Interviewer: The site on Cerebellin-1-like, from Biomphalaria, is a set of exposed strands where greasy side chains sit among polar and positively charged ones. A binder has to cover the former while satisfying the latter, along with the open backbone.

The target sequence is: MWTVGLFCLLFCSLSATTAQEECVDESAVISSVGITNIRVVQQGQILKYQKINANLGNGYDSNTGIFTAPRAGVYTVYLNGRSQKDKELYMALYLNNNKQRIMTIFTSVNNKHGRTNNSATLKLNKGDRLYVKAERDSYLWAEEDNTFNSMTIQRVAFS

The starting minibinder is: MKIKLPFEFSVPKKIAEKEIKESLEDIEELAKKLKGKIVEVKRPPNPDPNAVNVIYIVEVELN

Backbone model:
């Protein structure tokens, strides 16, 4: 027990064999997800980010659009949204079954694609669920190979 | 240790009074669940003329 913990802290120039891997906490949690083919999300619907750029910790389920925190900790959520020309986009971040919104993004501009982004940082317990819902019908600028509409969730501190 | 966590809202300007009131209520409830409190409210400008911003800074204790 003591040798594994101390070995992880003091391991600098030695081979990173068995003791190093046992001390390395697989606590890295990051989900980076995007939308490439959904153009409209109706009010009240959960956004399902189907393009997975990263999903360390396997917290994000693209079939449901729900991130489930695999470990307790402090998490940052970054939402980036781009609207179709002359169309609006209004989305909110929710936690579990709470009615409260944690963050919203909104844009409505004429003659160009809107851009909106915001972030939130909060403490989560293991099993907490985060998801994004459209507060009003939202018109996404989505083209193949472009993730203009994206969400990044990263565990930034232990708790 | 105490940290300050921002919760950022961008809402439609036409209904901003209603949406800002609701966002405040939302973050007051969230702050209770985090065992923290709102310590600052910021209103940075939004480049979208149809949007307004509000940011709530919640101070929480980390162990």

How does it sit?

Designer: Its first strand pairs with the target backbone at T104, its helix lies by target Q100 and R101, and a loop reaches target T107 to V109. All structures and effects here come from prediction and may not reflect real binding.

Interviewer: Take E8F+F9Y+P12T+I27N. Binder E8 pairs with target T104, F9 lies on R101 through T104, P12 rests on Y90, F106 and R136, and I27 grazes R101 and I102. Would this be predicted to bind less well?

Designer: Yes, less well, and no reliable pose emerges. Added polarity may disturb the nonpolar contacts, but no single edit can be blamed.

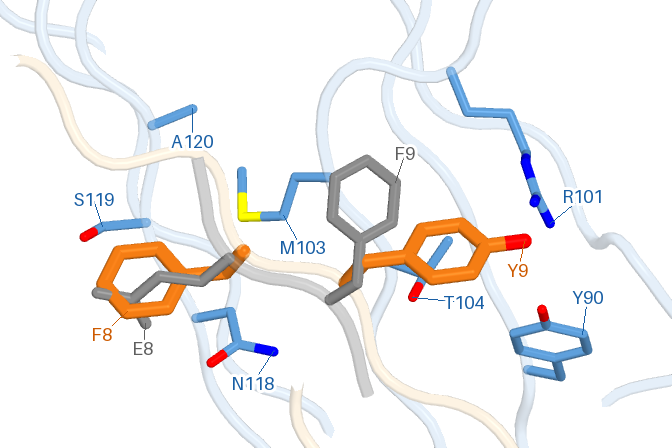
E8F+F9Y overlaid on the earlier pose near target R101, T104 and N118, with old side chains gray, new ones orange and target residues blue. In every panel, a dashed line is a polar contact in that particular model; the description keeps to bonds found in a majority of the models.

Interviewer: Assess whether E19V+K33I damages predicted binding. In the helix, E19 hydrogen-bonds to target Y90 and forms a salt bridge with R101, while K33 bonds to target N98 and Q100.

Designer: It does; binding suffers, and the placement becomes uncertain. Hydrocarbon side chains cannot make those bonds, and either loss could matter.

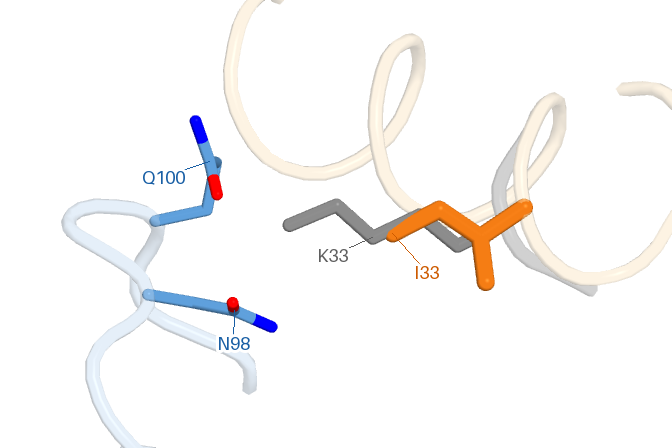
K33I overlaid on the earlier pose beside target N98 and Q100.

Interviewer: P12V+K33Q changes the proline against target Y90, F106 and R136, and that same lysine. Has predicted binding improved?

Designer: No, it has declined, without a dependable pose. Glutamine can still hydrogen-bond but is shorter and neutral, and valine lacks proline's ring. Their effects are inseparable here.

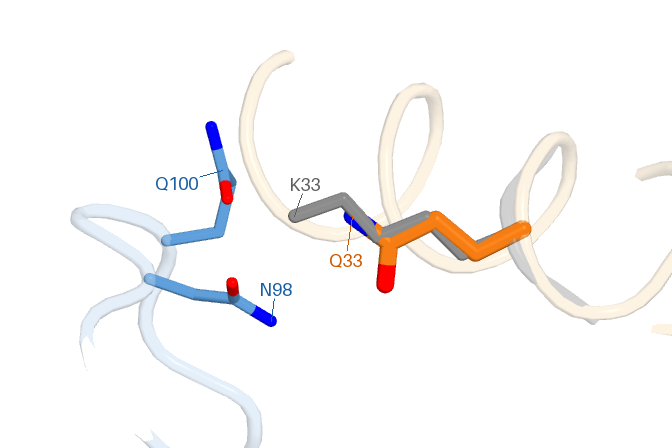
K33Q overlaid on the earlier pose beside target N98 and Q100.

Interviewer: V11, in the first strand, only brushes target Y90, T104 and F106. Up, down or flat: what is the prediction for V11T?

Designer: Flat. Threonine brushes the same residues, probably because it has nearly valine's shape, though binder S10 loses its bond to target N118. The starting design remains the incumbent.

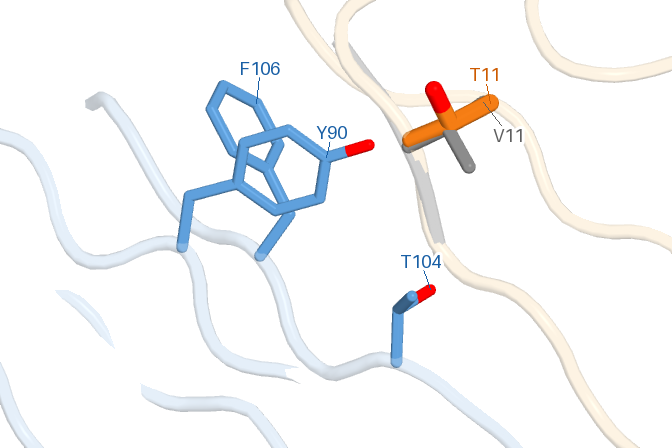
V11T beside target Y90, T104 and F106.

Interviewer: L62 is in the binder's tail and has no persistent contact with the target. Does L62R damage the modelled interface?

Designer: No, it likely benefits binding, and by a large margin. Arginine makes no persistent contact either, so the contacts don't explain the gain. This becomes the incumbent.

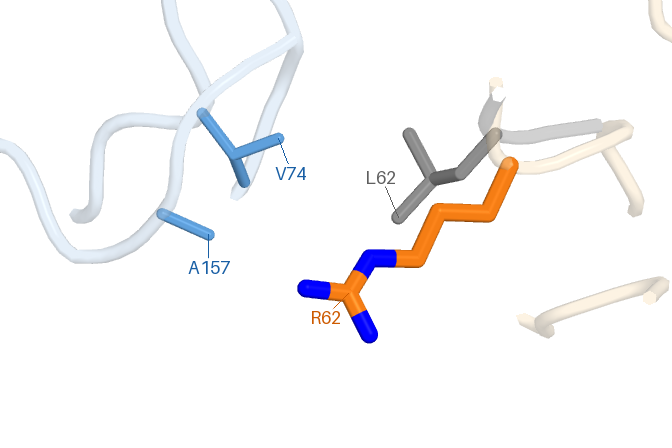
L62R with target V74 and A157.

Interviewer: Consider F7D+E29F+L34A+N63S. F7 lies against target I102 and L122, E29 against Q100, L34 has no regular partner, and N63 skims S159. Is predicted binding left intact?

Designer: No, it is badly impaired, and the pose is unresolved. Putting a carboxylate against isoleucine and leucine is a plausible cause, though the other edits may contribute.

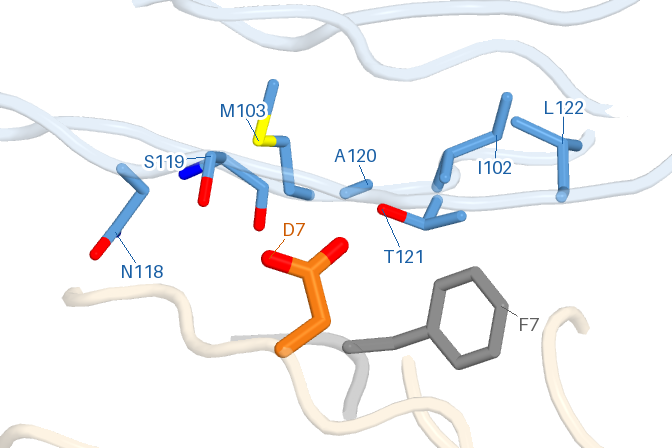
F7D overlaid on the earlier pose near target I102, A120 and L122.

Interviewer: In P6F+S23D+D48Q+N50H, P6 grazes target S119 and A120, and S23 grazes R101. In the loop, D48 bonds to target T107, and both D48 and N50 bond to the S108 backbone. Would you expect it to bind less well than the incumbent?

Designer: Yes, less well. F6 pairs with the target T121 backbone, D23 bridges to R101, and Q48 keeps T107 and reaches the R115 backbone. But the bonds to S108 disappear, as does binder E22's bridge to R101, and such losses may outweigh the additions.

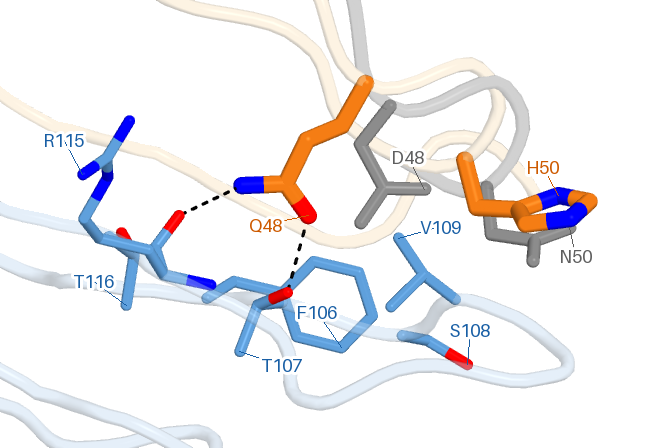
D48Q+N50H near target T107, S108, V109 and R115.

Interviewer: Assess E8N+F9Q+V11M+L30Q for damage to predicted binding. E8 meets target T104 and N118, F9 covers R101 through T104, V11 skims Y90, and L30 skims I102.

Designer: Binding suffers severely. N8 keeps the backbone pairing, M11 reaches target Y90 and Q30 meets Q100. Q9 bonds to the R101 backbone but leaves I102 and M103, so lost nonpolar cover is a reasonable suspect.

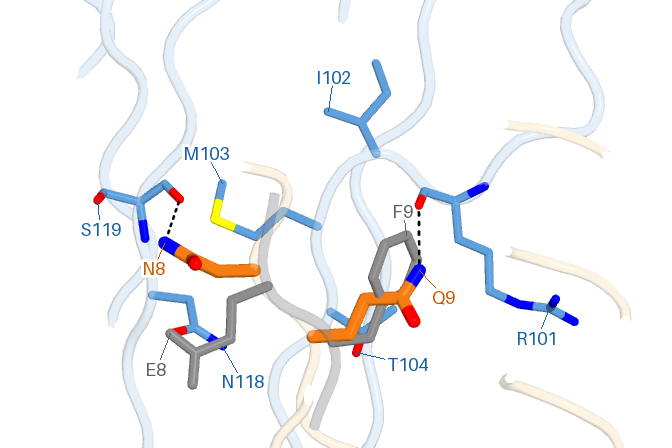
E8N+F9Q near target I102, M103, T104 and N118.

Interviewer: F9D+L30D replaces the ring over target R101 through T104 and the leucine near I102. Has predicted binding improved?

Designer: No, it has declined sharply, with no trustworthy placement. Although target R101 is positive, stripping water from acids beside I102 is probably too costly.

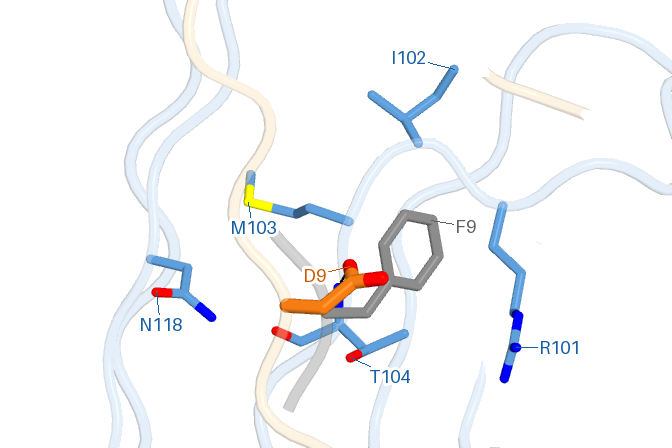
F9D near target R101, I102, M103 and T104.

Interviewer: Now E19V alone, at the glutamate that engages target Y90 and R101. Is the prediction up, down or flat?

Designer: Far down, and the pose is no longer well defined. This isolates position 19. Valine offers neither a charge for the arginine nor an acceptor for the tyrosine hydroxyl, which likely explains the drop.

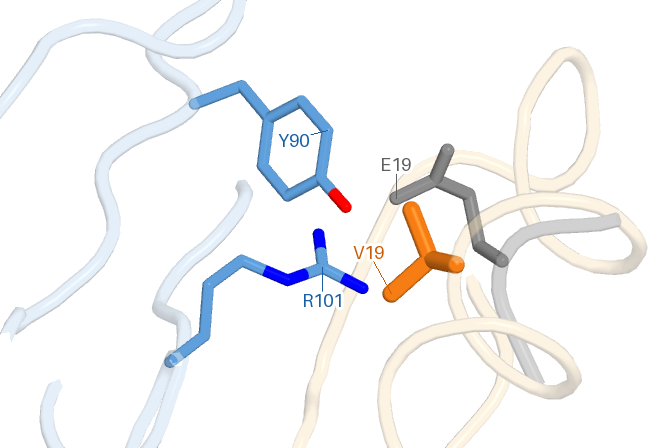
E19V overlaid on the earlier pose beside target Y90 and R101.

Interviewer: F9W+P12W enlarges the residues lying on target R101 through T104 and on Y90, F106 and R136. Does that damage the modelled interface?

Designer: Yes, binding likely suffers greatly, and no clear pose remains. One or both tryptophans may be too bulky to let the strand lie close.

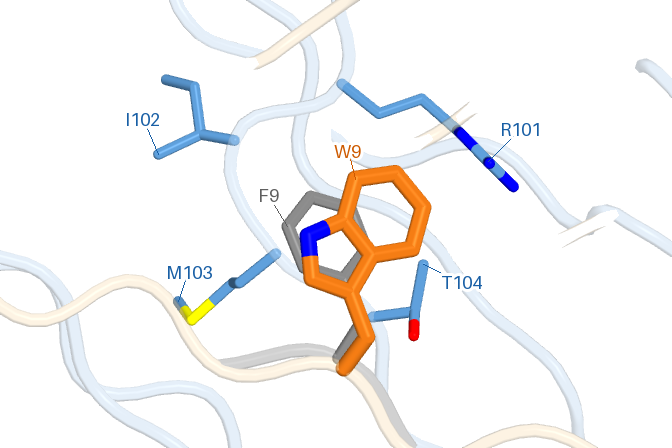
F9W overlaid on the earlier pose near target R101 through T104.

Interviewer: L5 rests on target T121, and D26, in the helix, touches Q100 and forms a salt bridge with R101. Does L5F+D26V leave predicted binding intact?

Designer: Yes, and it improves it, making this the incumbent. F5 extends to target L122, while V26 keeps Q100 and gives up the bridge. Binder E8 gains a bond to target S119, and R62 to the F158 backbone. Extra nonpolar contact may help, and E19 and E22 may be enough for R101, but neither edit is isolated.

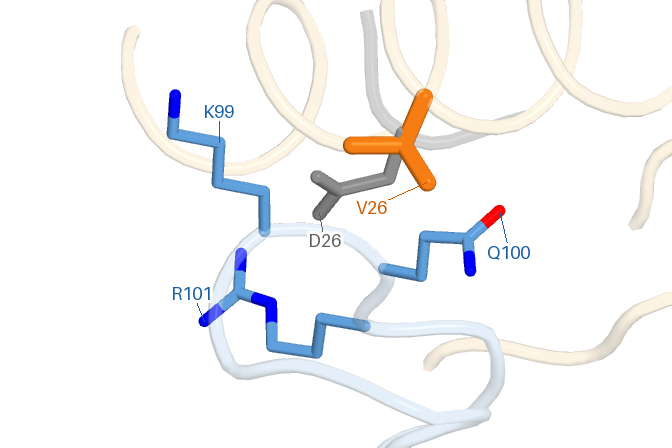
D26V near target K99, Q100 and R101.

Interviewer: That V26 leans on target Q100. Would V26T be expected to bind less well?

Designer: No, about as well. Threonine touches Q100 and R101, while R62's bond to target F158 drops out. Either small branched side chain seems to fit. The incumbent keeps valine.

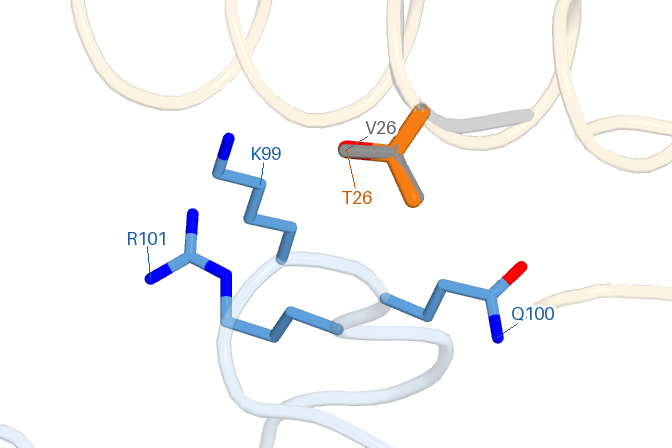
V26T near target K99, Q100 and R101.

Interviewer: Assess whether F7K+P12L+N50S+R62H damages predicted binding. F7 covers target I102 and L122, P12 meets Y90, F106 and R136, and N50 and R62 bond to the backbone at S108 and F158, respectively.

Designer: It does, heavily, leaving the placement in doubt. A charge again faces the greasy patch at position 7, but the accompanying edits prevent a firm assignment.

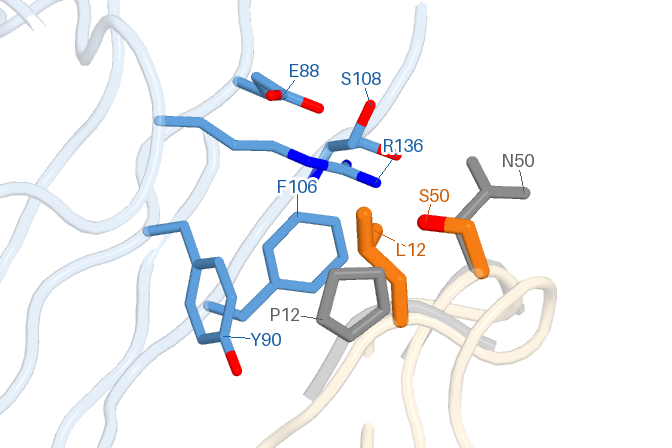
P12L+N50S overlaid on the earlier pose near target Y90, F106, S108 and R136.

Interviewer: With F9L+P12W+I15F+E19K, we change F9 over target R101 through T104, P12 by Y90 and F106, I15 at the fringe of R136, and E19, partner to Y90 and R101. Has predicted binding improved?

Designer: No, it has fallen steeply, and the binder sits differently. L9 meets target V40, W12 lies along Q42 to Q45, F15 skims Q42, and K19 bridges to D137. Repulsion between lysine and target R101 could help dislodge the original pose.

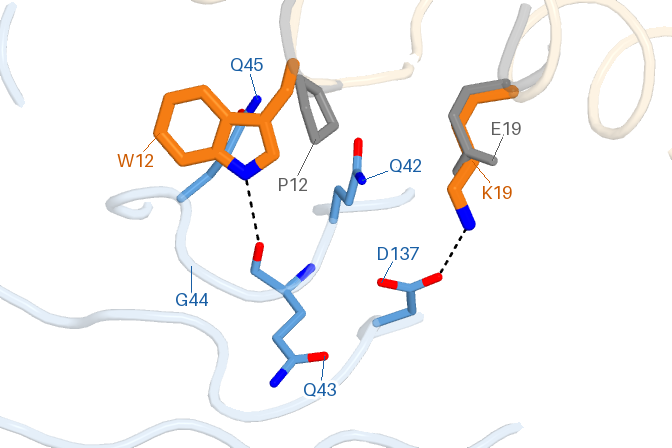
P12W+E19K near target Q42 to Q45 and D137, with the old binder overlaid on the new pose.

Interviewer: E19G removes the side chain that bonds to target Y90 and R101. Up, down or flat in the prediction?

Designer: Down a long way, with no settled pose. Glycine can loosen a helix, but valine also fares poorly here, so the missing carboxylate is the likelier shared cause.

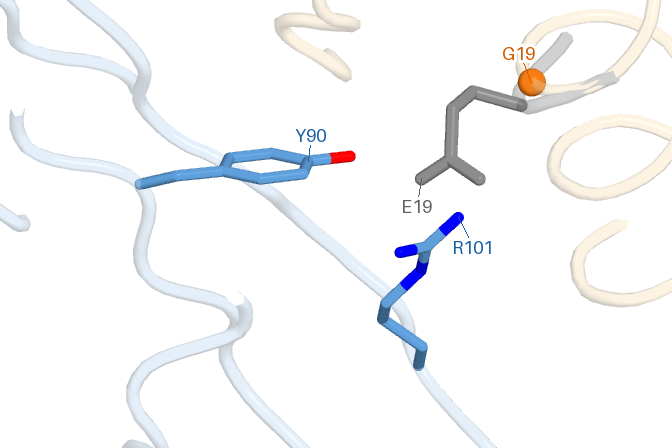
E19G overlaid on the earlier pose beside target Y90 and R101.

Interviewer: In F5L+P6M+E8K+N50Q, F5 lies on target T121 and L122, P6 skims S119 to T121, E8 pairs with T104 and bonds to S119, and N50 bonds to the S108 backbone. Is the modelled interface damaged?

Designer: No, binding likely benefits, and this becomes the incumbent. L5 keeps both contacts, and M6 pairs with the target T121 backbone, plausibly because it has the amide hydrogen proline lacks. K8 keeps the T104 pairing and rests on N118 and S119, Q50 only brushes F106 and S108, and binder I27 settles against target I102. Longer strand pairing may help, though F6 made that bond in a design that ranked lower.

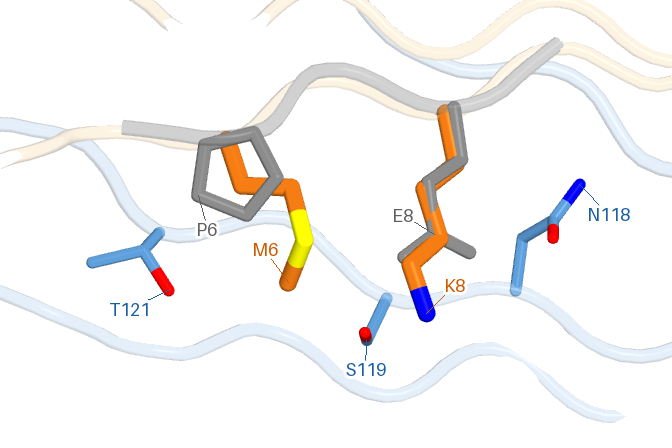
E8K+P6M near target N118, S119 and T121.

Interviewer: Take L5I+K8N+S10I+V11F. L5 touches target T121 and L122, K8 and S10 pair with T104, S10 also bonds to N118, and V11 grazes Y90 and F106. Is predicted binding intact?

Designer: No, it is greatly impaired. I5 keeps its contacts, the T104 pairing survives, and N8 bonds to target N118. I10 touches I105, F106 and N118 without serine's bond to N118, and F11 still only grazes. Binder K33 loses its bond to target Q100, and D48 its hold on T107 and V109. The added bulk may shift the binder off those outer contacts.

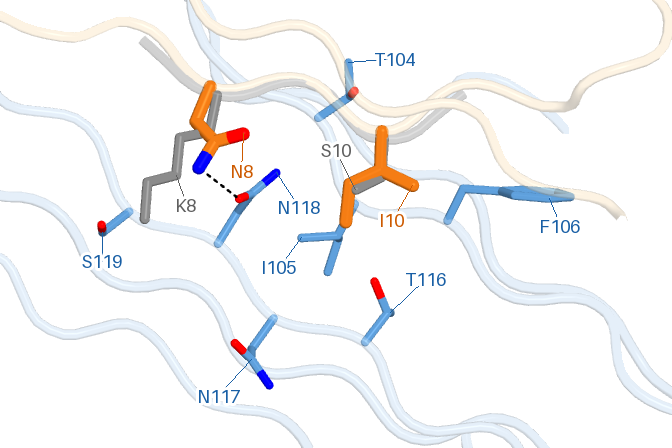
S10I+K8N near target T104, I105, F106 and N118.

Interviewer: Which design comes out best overall?

Designer: The incumbent, which carries P6M+E8K+D26V+N50Q+L62R relative to the start. It is predicted to bind far better, with a confidently modelled interface.

Its sequence is: MKIKLMFKFSVPKKIAEKEIKESLEVIEELAKKLKGKIVEVKRPPNPDPQAVNVIYIVEVERN

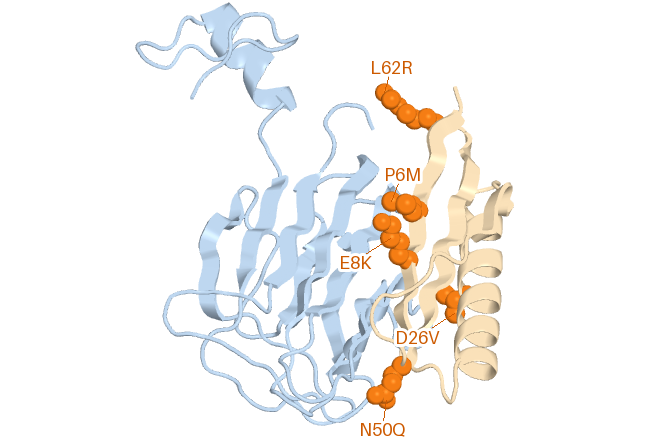
The final complex, with the target pale blue, the binder pale orange and side chains that differ from the start as orange spheres.

Interviewer: So what does this target want from a binder?

Designer: The predictions favor a strand that pairs with target T104 through binder positions 8 and 10, and with T121 through a non-proline residue at 6. They favor phenylalanines at 7 and 9 over target I102, M103 and L122, leucine or phenylalanine at 5, and compact S10 and P12, although that evidence comes from combined edits.

The clearest requirement is glutamate at 19, serving target Y90 and R101. Binder E22, K33 and D48 supply further polar contacts, and valine or threonine suits 11 and 26. Arginine at 62 is strongly favored, for reasons the contacts leave open. The predictions argue against losing the acid at 19 and, more tentatively, against charges at 7 or 9, polar replacements for F9, and bulky side chains from 9 through 12.